User: How does a binder grip a helical surface where exposed aromatic rings lie among charged and polar side chains? My target is a STAS/SEC14 domain-containing protein from Pseudomonadota, and my binder is a nanobody.

Target: MDYQLTLVEKPGYLHAIATGSNSRETVALYLMQGLKECEARGCRRVLIESRLEGPRLPPWDTFEIASWHARLDQGIFDAIAYVDAKAPADMLDFVENVTSSRGLPLRVFPSAAAAEQWLASTLDEANAPPAMTGQNA

Starting nanobody: EVQLVESGGGLVQAGGSLRLFCAASGFTVSNYDMAWLRQAPGKRREWVALILINGKTYYADSVKDRFTISRDNAKNTVSLQMNSLKPEDTAIYFCARDDGIEGFLWGQGTQVTVSS

Predicted structure:
């Protein structure tokens, strides 16, 4: 089992990049490490980028991890962007559906560039304070 | 008290159909992701079907297009319609409520036996 999580502090969010082998264990570990790092820094906005090598997890393993974090991460984040360029689009849609059904403010993106654009746009809140509803939940 | 009680299992010939039911008490099924899993003798428990809070459904490849998970909010039940049954579908079927980091809340299971 082998992974590394590289953390890059950006204006307004933490960019967490996972490298190594893709497995149920490494995915669970790097996500937990990312959560703890954000908590330690008081960071409520994160870009999670998987660059793990190898086949993506089966749907049930994906569900279990996503549902675990959908509950565990409640109230911690204002925005979570998730990127995995090697994941099929239907897997990314599945992750987004599982997490959003629980109210987690997570969106999936095909690239880090798209995720960064979304994170930047959510900082542009000069009009009104965001509520905990819809896109602002 | 939170409980899940499965029913509807039995013996059926290959090619036949069965409908399983999961009666929930102590909570509202539409507030949780709900699943069916199964366990054949000597094998690990495997996922069969999932229905999310938002109503979207997902299936294991081995049962796709043959099984349908559904939810009846008025009766507070989840069901699994199983068509075109095969001997390899023989298993104990469990209804499960996803509790996140707590894992799953399980029912006692219902036996499905498919004869050739």
């Amino acid at each position: 089992m082998d992974y590394q999580l590289t953390l890059v502090e950006k204006p307004g969010y933490l960019h967490a990049i996972a490298t190594g082998s893709n497995s149920r264990e490494t995915v669970a570990l790097y996500l937990m490490q990312g959560l703890k790092e954000c908590e330690a820094r008081g960071c409520r906005r994160v870009l999670i980028e998987s660059r793990l090598e190898g086949p993506r997890l089966p749907p049930w393993d994906t569900f279990e991890i996503a549902s675990w974090h959908a509950r565990l991460d409640q109230g911690i984040f204002d925005a979570i962007a998730y990127v995995d360029a090697k994941a099929p689009a239907d897997m990314l849609d599945f992750v987004e559906n599982v997490t959003s059904s629980r109210g987690l403010p997570l969106r999936v993106f095909p690239s880090a560039a798209a995720a960064e654009q979304w994170l930047a746009s959510t900082l542009d809140e000069a009009n009104a304070p965001p509520a905990m509803t819809g896109q602002n939940a | 008290e939170v409980q899940l009680v499965e029913s509807g299992g039995g013996l059926v010939q290959a090619g036949g159909s069965l409908r399983l039911f999961c009666a929930a008490s102590g909570f509202t099924v539409s507030n949780y992701d709900m699943a069916w899993l199964r366990q054949a003798p000597g094998k690990r428990r495997e996922w069969v079907a999932l229905i999310l809070i938002n109503g979207k459904t997902y299936y294991a490849d081995s049962v796709k297009d043959r099984f349908t998970i559904s939810r009846d909010n008025a009766k507070n039940t989840v069901s699994l319609q199983m068509n075109s049954l095969k001997p390899e579908d023989t298993a104990i079927y469990f209804c499960a409520r996803d509790d996140g980091i707590e894992g799953f809340l399980w029912g006692q299971g219902t036996q499905v036996t498919v004869s050739s």

Expert: It has to cover the rings while leaving the charges a partner or access to water. Here, framework residues Leu37 and Trp47 cover target Trp60, while binder Asp33 and Asp98 pair with target Arg102. Numbering is sequential along each chain, without an antibody scheme. All structures and binding effects here are predictions, not measurements.

User: Assume I53R is introduced. Is binding predicted to drop?

Expert: No, it is predicted to stay level, so the parent sequence is unchanged. In CDR2, Ile53 only grazes target Ser101 and Arg102. Arginine rests against that serine but brings like charges together, and binder Asp98 loses its hydrogen bond to target Ser67. These effects may cancel.

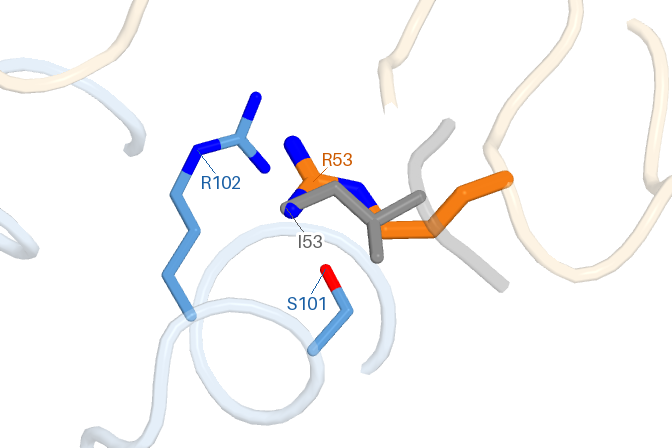
I53R beside target Ser101 and Arg102, with the old side chain gray, the new orange and the target's residues blue. Here and below, any dashes link polar atoms that lie close in one sampled model; only those that persist from model to model count as bonds in the text.

User: Following K56N/Y58R, how does the design compare with the parent sequence?

Expert: Predicted binding is far worse, and neither mutation is kept. In CDR2, Lys56 lies against target Asn97 and Tyr58 against target Phe94. Losing the aromatic pairing may matter, but the mutant cannot be placed reliably, so its contacts are unknown.

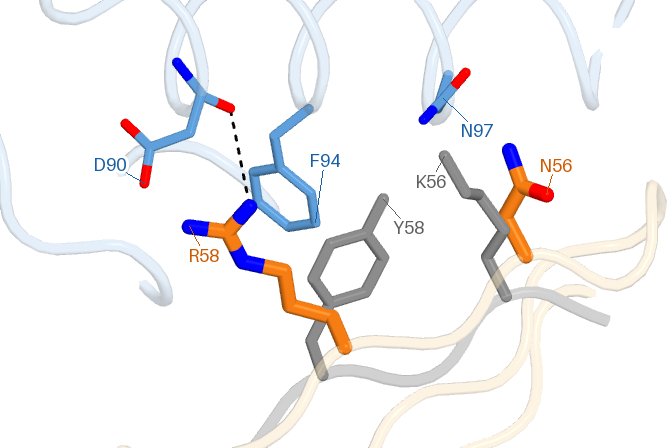
K56N/Y58R with target Asp90, Phe94 and Asn97.

User: True or false: N31D/K56R/D99S/G100P weakens predicted binding.

Expert: True, greatly, so the parent sequence stands. Position 31 in CDR1 has no steady contact either way, and Arg56 loosens the contact with target Asn97. In CDR3, positions 99 and 100 still only skim the surface, while Phe104 leaves target Glu64. No single mutation can be blamed.

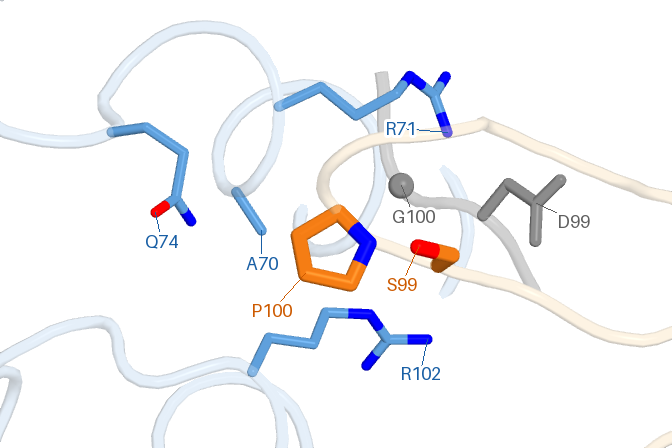
D99S/G100P, with the old binder laid onto the new pose, near target Ala70, Arg71, Gln74 and Arg102.

User: Should K56Y/D99P be considered a gain-of-binding variant?

Expert: Yes, it gains predicted binding and becomes the parent sequence. Tyr56 keeps lysine's contact with target Asn97. Whereas Asp99 merely brushes target Arg71, Pro99 nestles against target Phe63, Glu64 and Ser67, perhaps also stiffening CDR3. Binder Asn54 adds a backbone hydrogen bond to target Ser101, and binder Asp98 a salt bridge to target Arg71. The two mutations' shares cannot be separated.

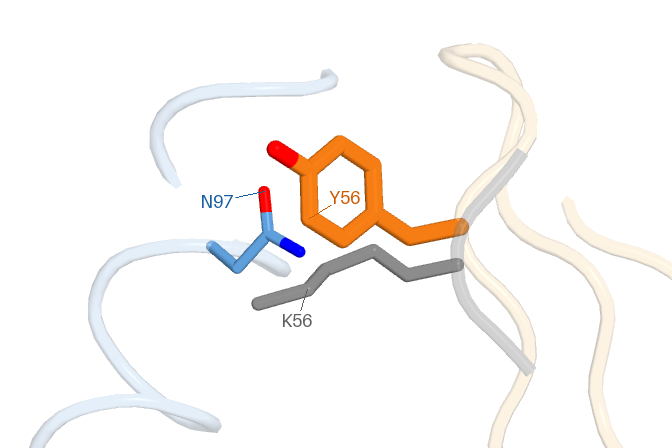
K56Y beside target Asn97.

User: Suppose L50V is introduced. Is binding expected to fall?

Expert: Yes, it is expected to fall sharply, so leucine stays. Leu50 in CDR2 touches target Phe63 and Phe94. Valine, one carbon smaller, may not span both rings, although its pose is too uncertain to tell.

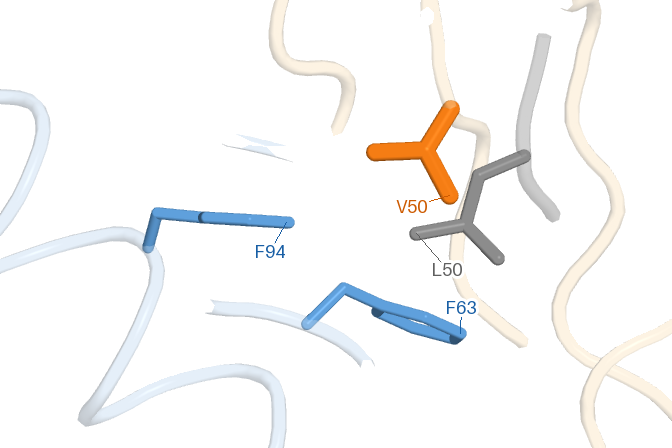
L50V with target Phe63 and Phe94.

User: How does Y56D/I101P compare with the parent sequence?

Expert: It is predicted to bind far worse and is discarded. Asp56 hardly reaches tyrosine's partner, target Asn97, and position 101 in CDR3 trades target Trp68 for Arg71. Binder Leu52 shifts from target Asn97 to Phe94, and binder Asn54 releases target Ser101, suggesting a loosened CDR2.

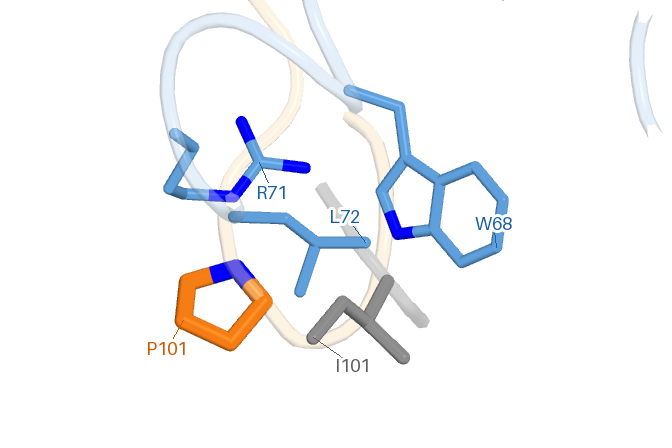
I101P with target Trp68, Arg71 and Leu72.

User: True or false: with L52W, predicted binding falls short of the parent sequence.

Expert: True, by a wide margin, so it is dropped. Leu52 in CDR2 fits against target Asn97 and Val98. Tryptophan may be too bulky there, but no trustworthy pose emerges to confirm that.

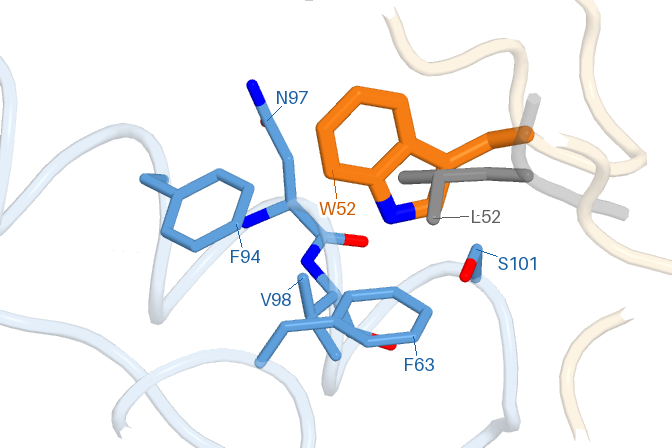
L52W with target Phe63, Phe94, Asn97, Val98 and Ser101.

User: Does D33F/Y56K/P99S/I101G count as a gain?

Expert: No, it loses much predicted binding and is set aside. In CDR1, Phe33 touches more target residues than aspartate but forfeits the salt bridge to target Arg102. Lys56 leaves target Asn97 to pair with target Asp93. Ser99 and Gly101 surrender their predecessors' packing, possibly leaving CDR3 too flexible.

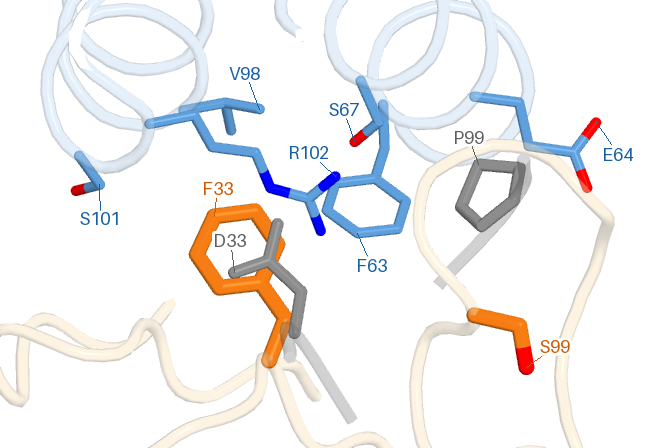
D33F/P99S with target Phe63, Glu64, Ser67, Val98, Ser101 and Arg102.

User: Assume N54D/I101L is introduced. Does predicted binding drop?

Expert: Yes, steeply, and neither mutation carries forward. In CDR2, Asp54 still touches target Ser101 but lacks asparagine's hydrogen bonds to target Asn97 and Ser101. Leu101 keeps target Trp68 and adds Leu72, while binder Phe104 leaves target Phe63. The lost bonds may outweigh the added packing.

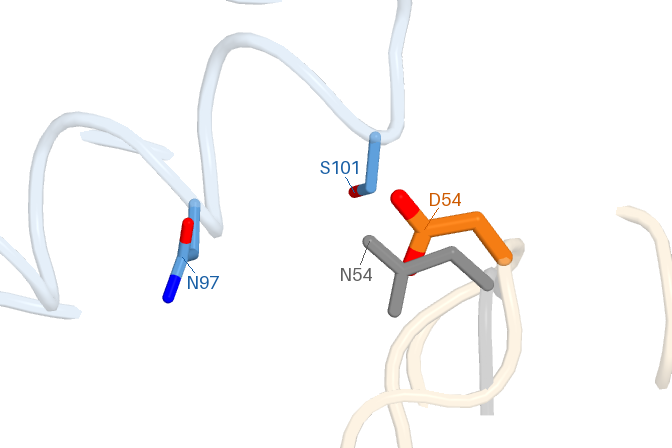
N54D beside target Asn97 and Ser101.

User: Following D33H/Y56K/D98E/I101P, how does the design compare?

Expert: It is predicted to bind better and becomes the parent sequence. His33 trades aspartate's salt bridge for a hydrogen bond to the backbone of target Val98. In CDR3, the longer Glu98 keeps the bridge to target Arg102 and hydrogen-bonds to target Ser67, while binder Glu102 takes over pairing with target Arg71. Lys56 retains target Asn97, and Pro101 meets target Leu72 instead of Trp68. Both Y56K and I101P also occur in losing designs, so context seems to matter.

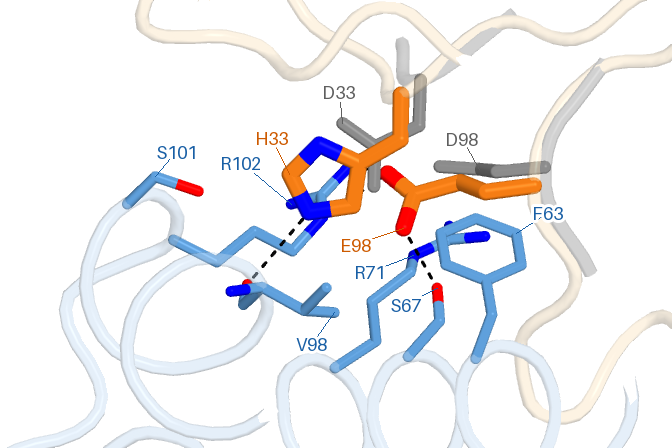
D33H/D98E with target Phe63, Ser67, Arg71, Val98, Ser101 and Arg102.

User: True or false: H33D/P99D binds less well than the parent sequence.

Expert: True, far less well in the prediction, so it is rejected. Asp33 regains the bridge to target Arg102 but loses histidine's bond to target Val98. Asp99 gives up proline's contacts with target Glu64 and Ser67, and its charge may sit poorly near that glutamate.

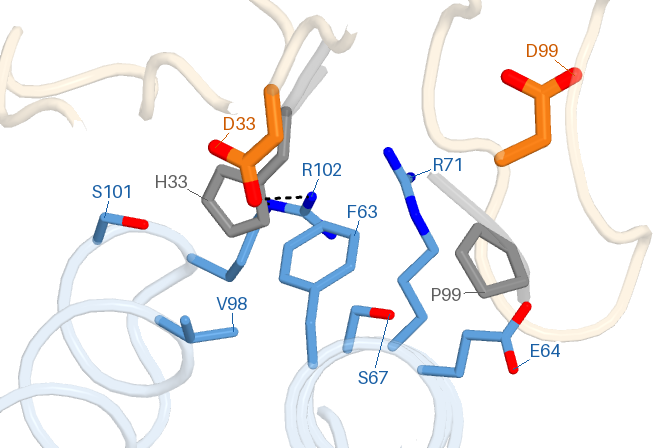
H33D/P99D with target Phe63, Glu64, Ser67, Arg71, Val98 and Arg102.

User: Is H33N/L50M/K56Y/E102P a gain-of-binding variant?

Expert: No, the predicted loss is large, and the parent sequence remains. Asn33 hydrogen-bonds to target Ser101 instead of Val98, Met50 adds target Trp60, and Tyr56 keeps target Asn97. Pro102 removes CDR3's salt bridge to target Arg71, a plausible cost that is not isolated here.

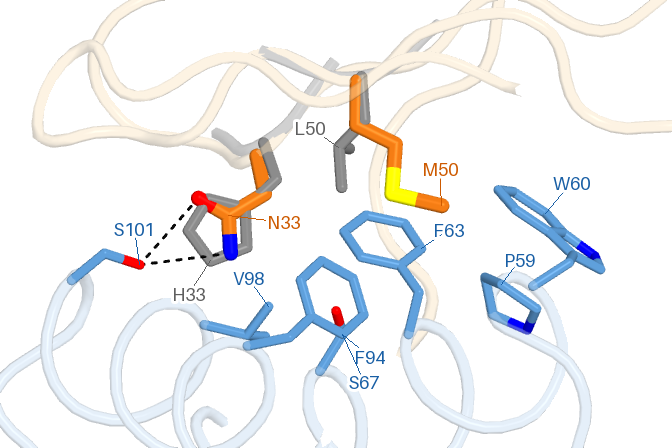
H33N/L50M with target Trp60, Phe63, Phe94, Val98 and Ser101.

User: Suppose G100P is introduced alone. Is binding predicted to drop?

Expert: Yes, it is predicted to drop, so glycine stays. Gly100 only skims target Trp68 and Arg71. Proline leans on that tryptophan, but binder Glu98 loses packing with target Arg102, and binder Pro99 with target Ser67. The loop may need glycine's backbone freedom.

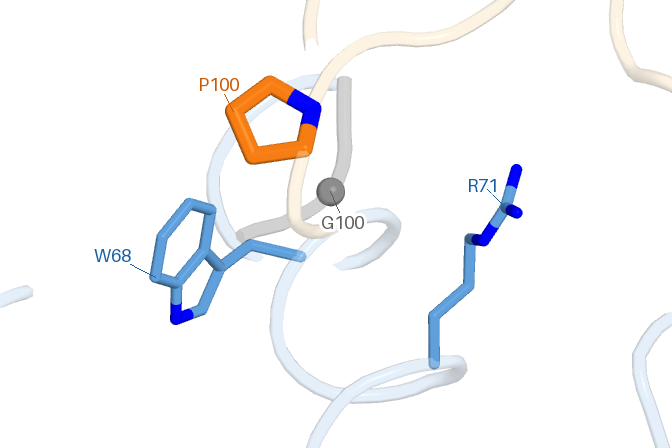
G100P beside target Trp68 and Arg71.

User: How does F104Y compare with the parent sequence?

Expert: Predicted binding is comparable, and the mutation is not adopted. Either ring at this CDR3 position rests on target Trp60 and Glu64. Tyrosine adds a hydrogen bond to that glutamate, which may only repay the cost of displacing water.

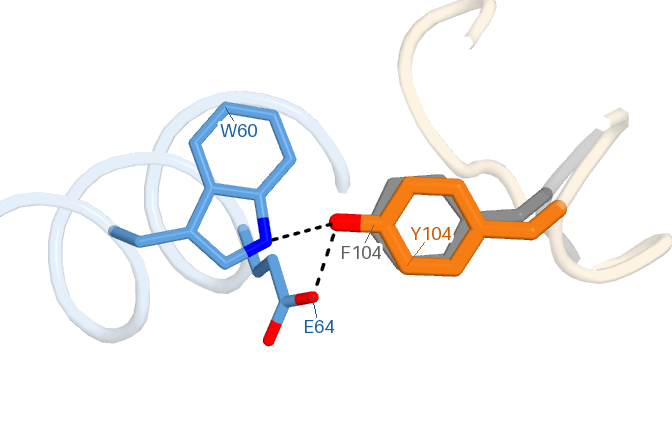
F104Y beside target Trp60 and Glu64.

User: True or false: L50I weakens binding.

Expert: False; it is predicted to bind better and becomes the parent sequence. Ile50 keeps leucine's contacts with target Phe63 and Phe94 and adds Trp60, while binder Glu98 settles against target Ser67. Since valine branches similarly yet fares badly in an earlier background, size and shape probably both matter.

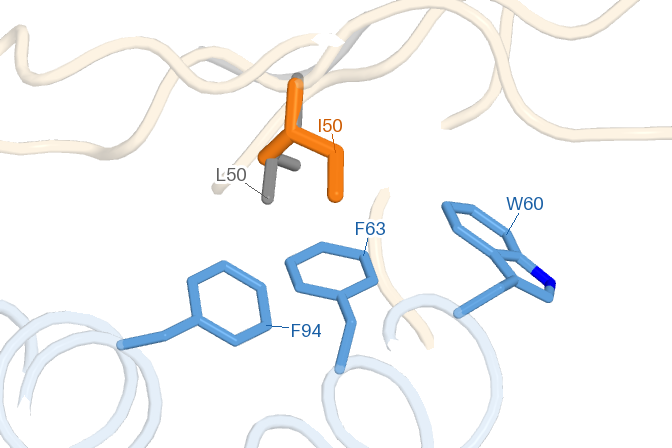
L50I with target Trp60, Phe63 and Phe94.

User: Should Y32D/E98H be considered a gain?

Expert: No, predicted binding is far weaker, and neither mutation is kept. In CDR1, Asp32 swaps tyrosine's contact with target Arg71 for a salt bridge to target Arg102. His98 loses glutamate's bridge to that same Arg102 and its hydrogen bond to target Ser67, and binder Glu102 parts from target Arg71. Relocating the negative charge apparently does not compensate.

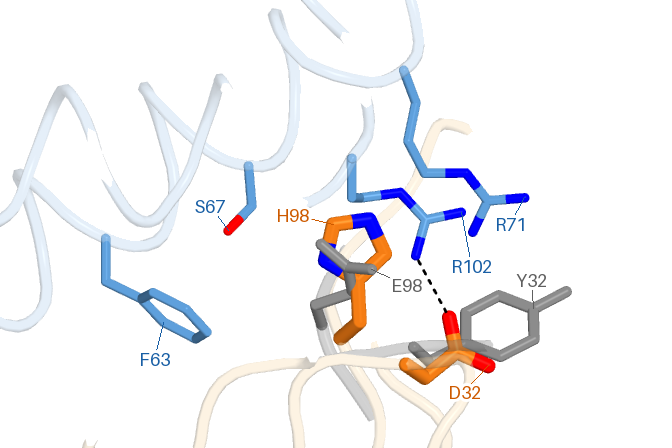
Y32D/E98H with target Phe63, Ser67, Arg71 and Arg102.

User: Which design is best overall?

Expert: The one carrying D33H/L50I/D98E/D99P/I101P, with position 56 back at lysine. It is predicted to bind far better than the start, with a confidently modelled interface.

Its sequence: EVQLVESGGGLVQAGGSLRLFCAASGFTVSNYHMAWLRQAPGKRREWVAIILINGKTYYADSVKDRFTISRDNAKNTVSLQMNSLKPEDTAIYFCAREPGPEGFLWGQGTQVTVSS

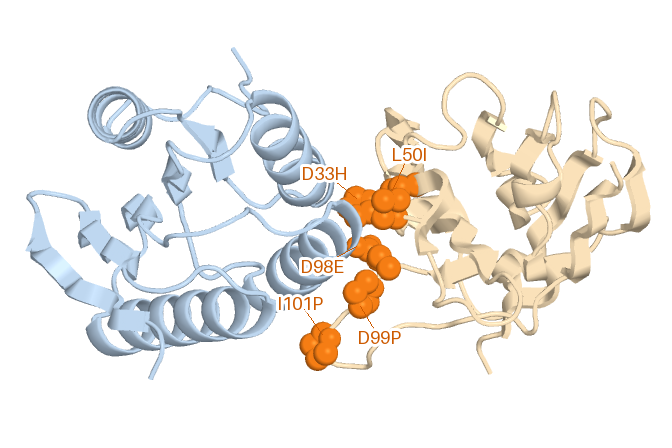
The final complex, with the target pale blue, the binder pale orange and side chains that differ from the start as orange spheres.

User: What does this target want from a binder?

Expert: The predictions favor hydrophobic cover for target Trp60, Phe63 and Phe94. On the binder, that means isoleucine at 50, supported by Ala35, Leu37, Trp47, Tyr58 and either phenylalanine or tyrosine at 104.

Around that core, they favor binder Glu98 and Glu102 as acidic partners for target Arg102 and Arg71, hydrogen bonding from binder His33, and a CDR3 with Pro99 beside a flexible Gly100. Apart from the glycine, these preferences rest on combined mutations.

They disfavor shrinking binder position 50 to valine, enlarging 52 to tryptophan and placing proline at 100, as well as the tested combinations that put aspartate at 54, 56 or 99.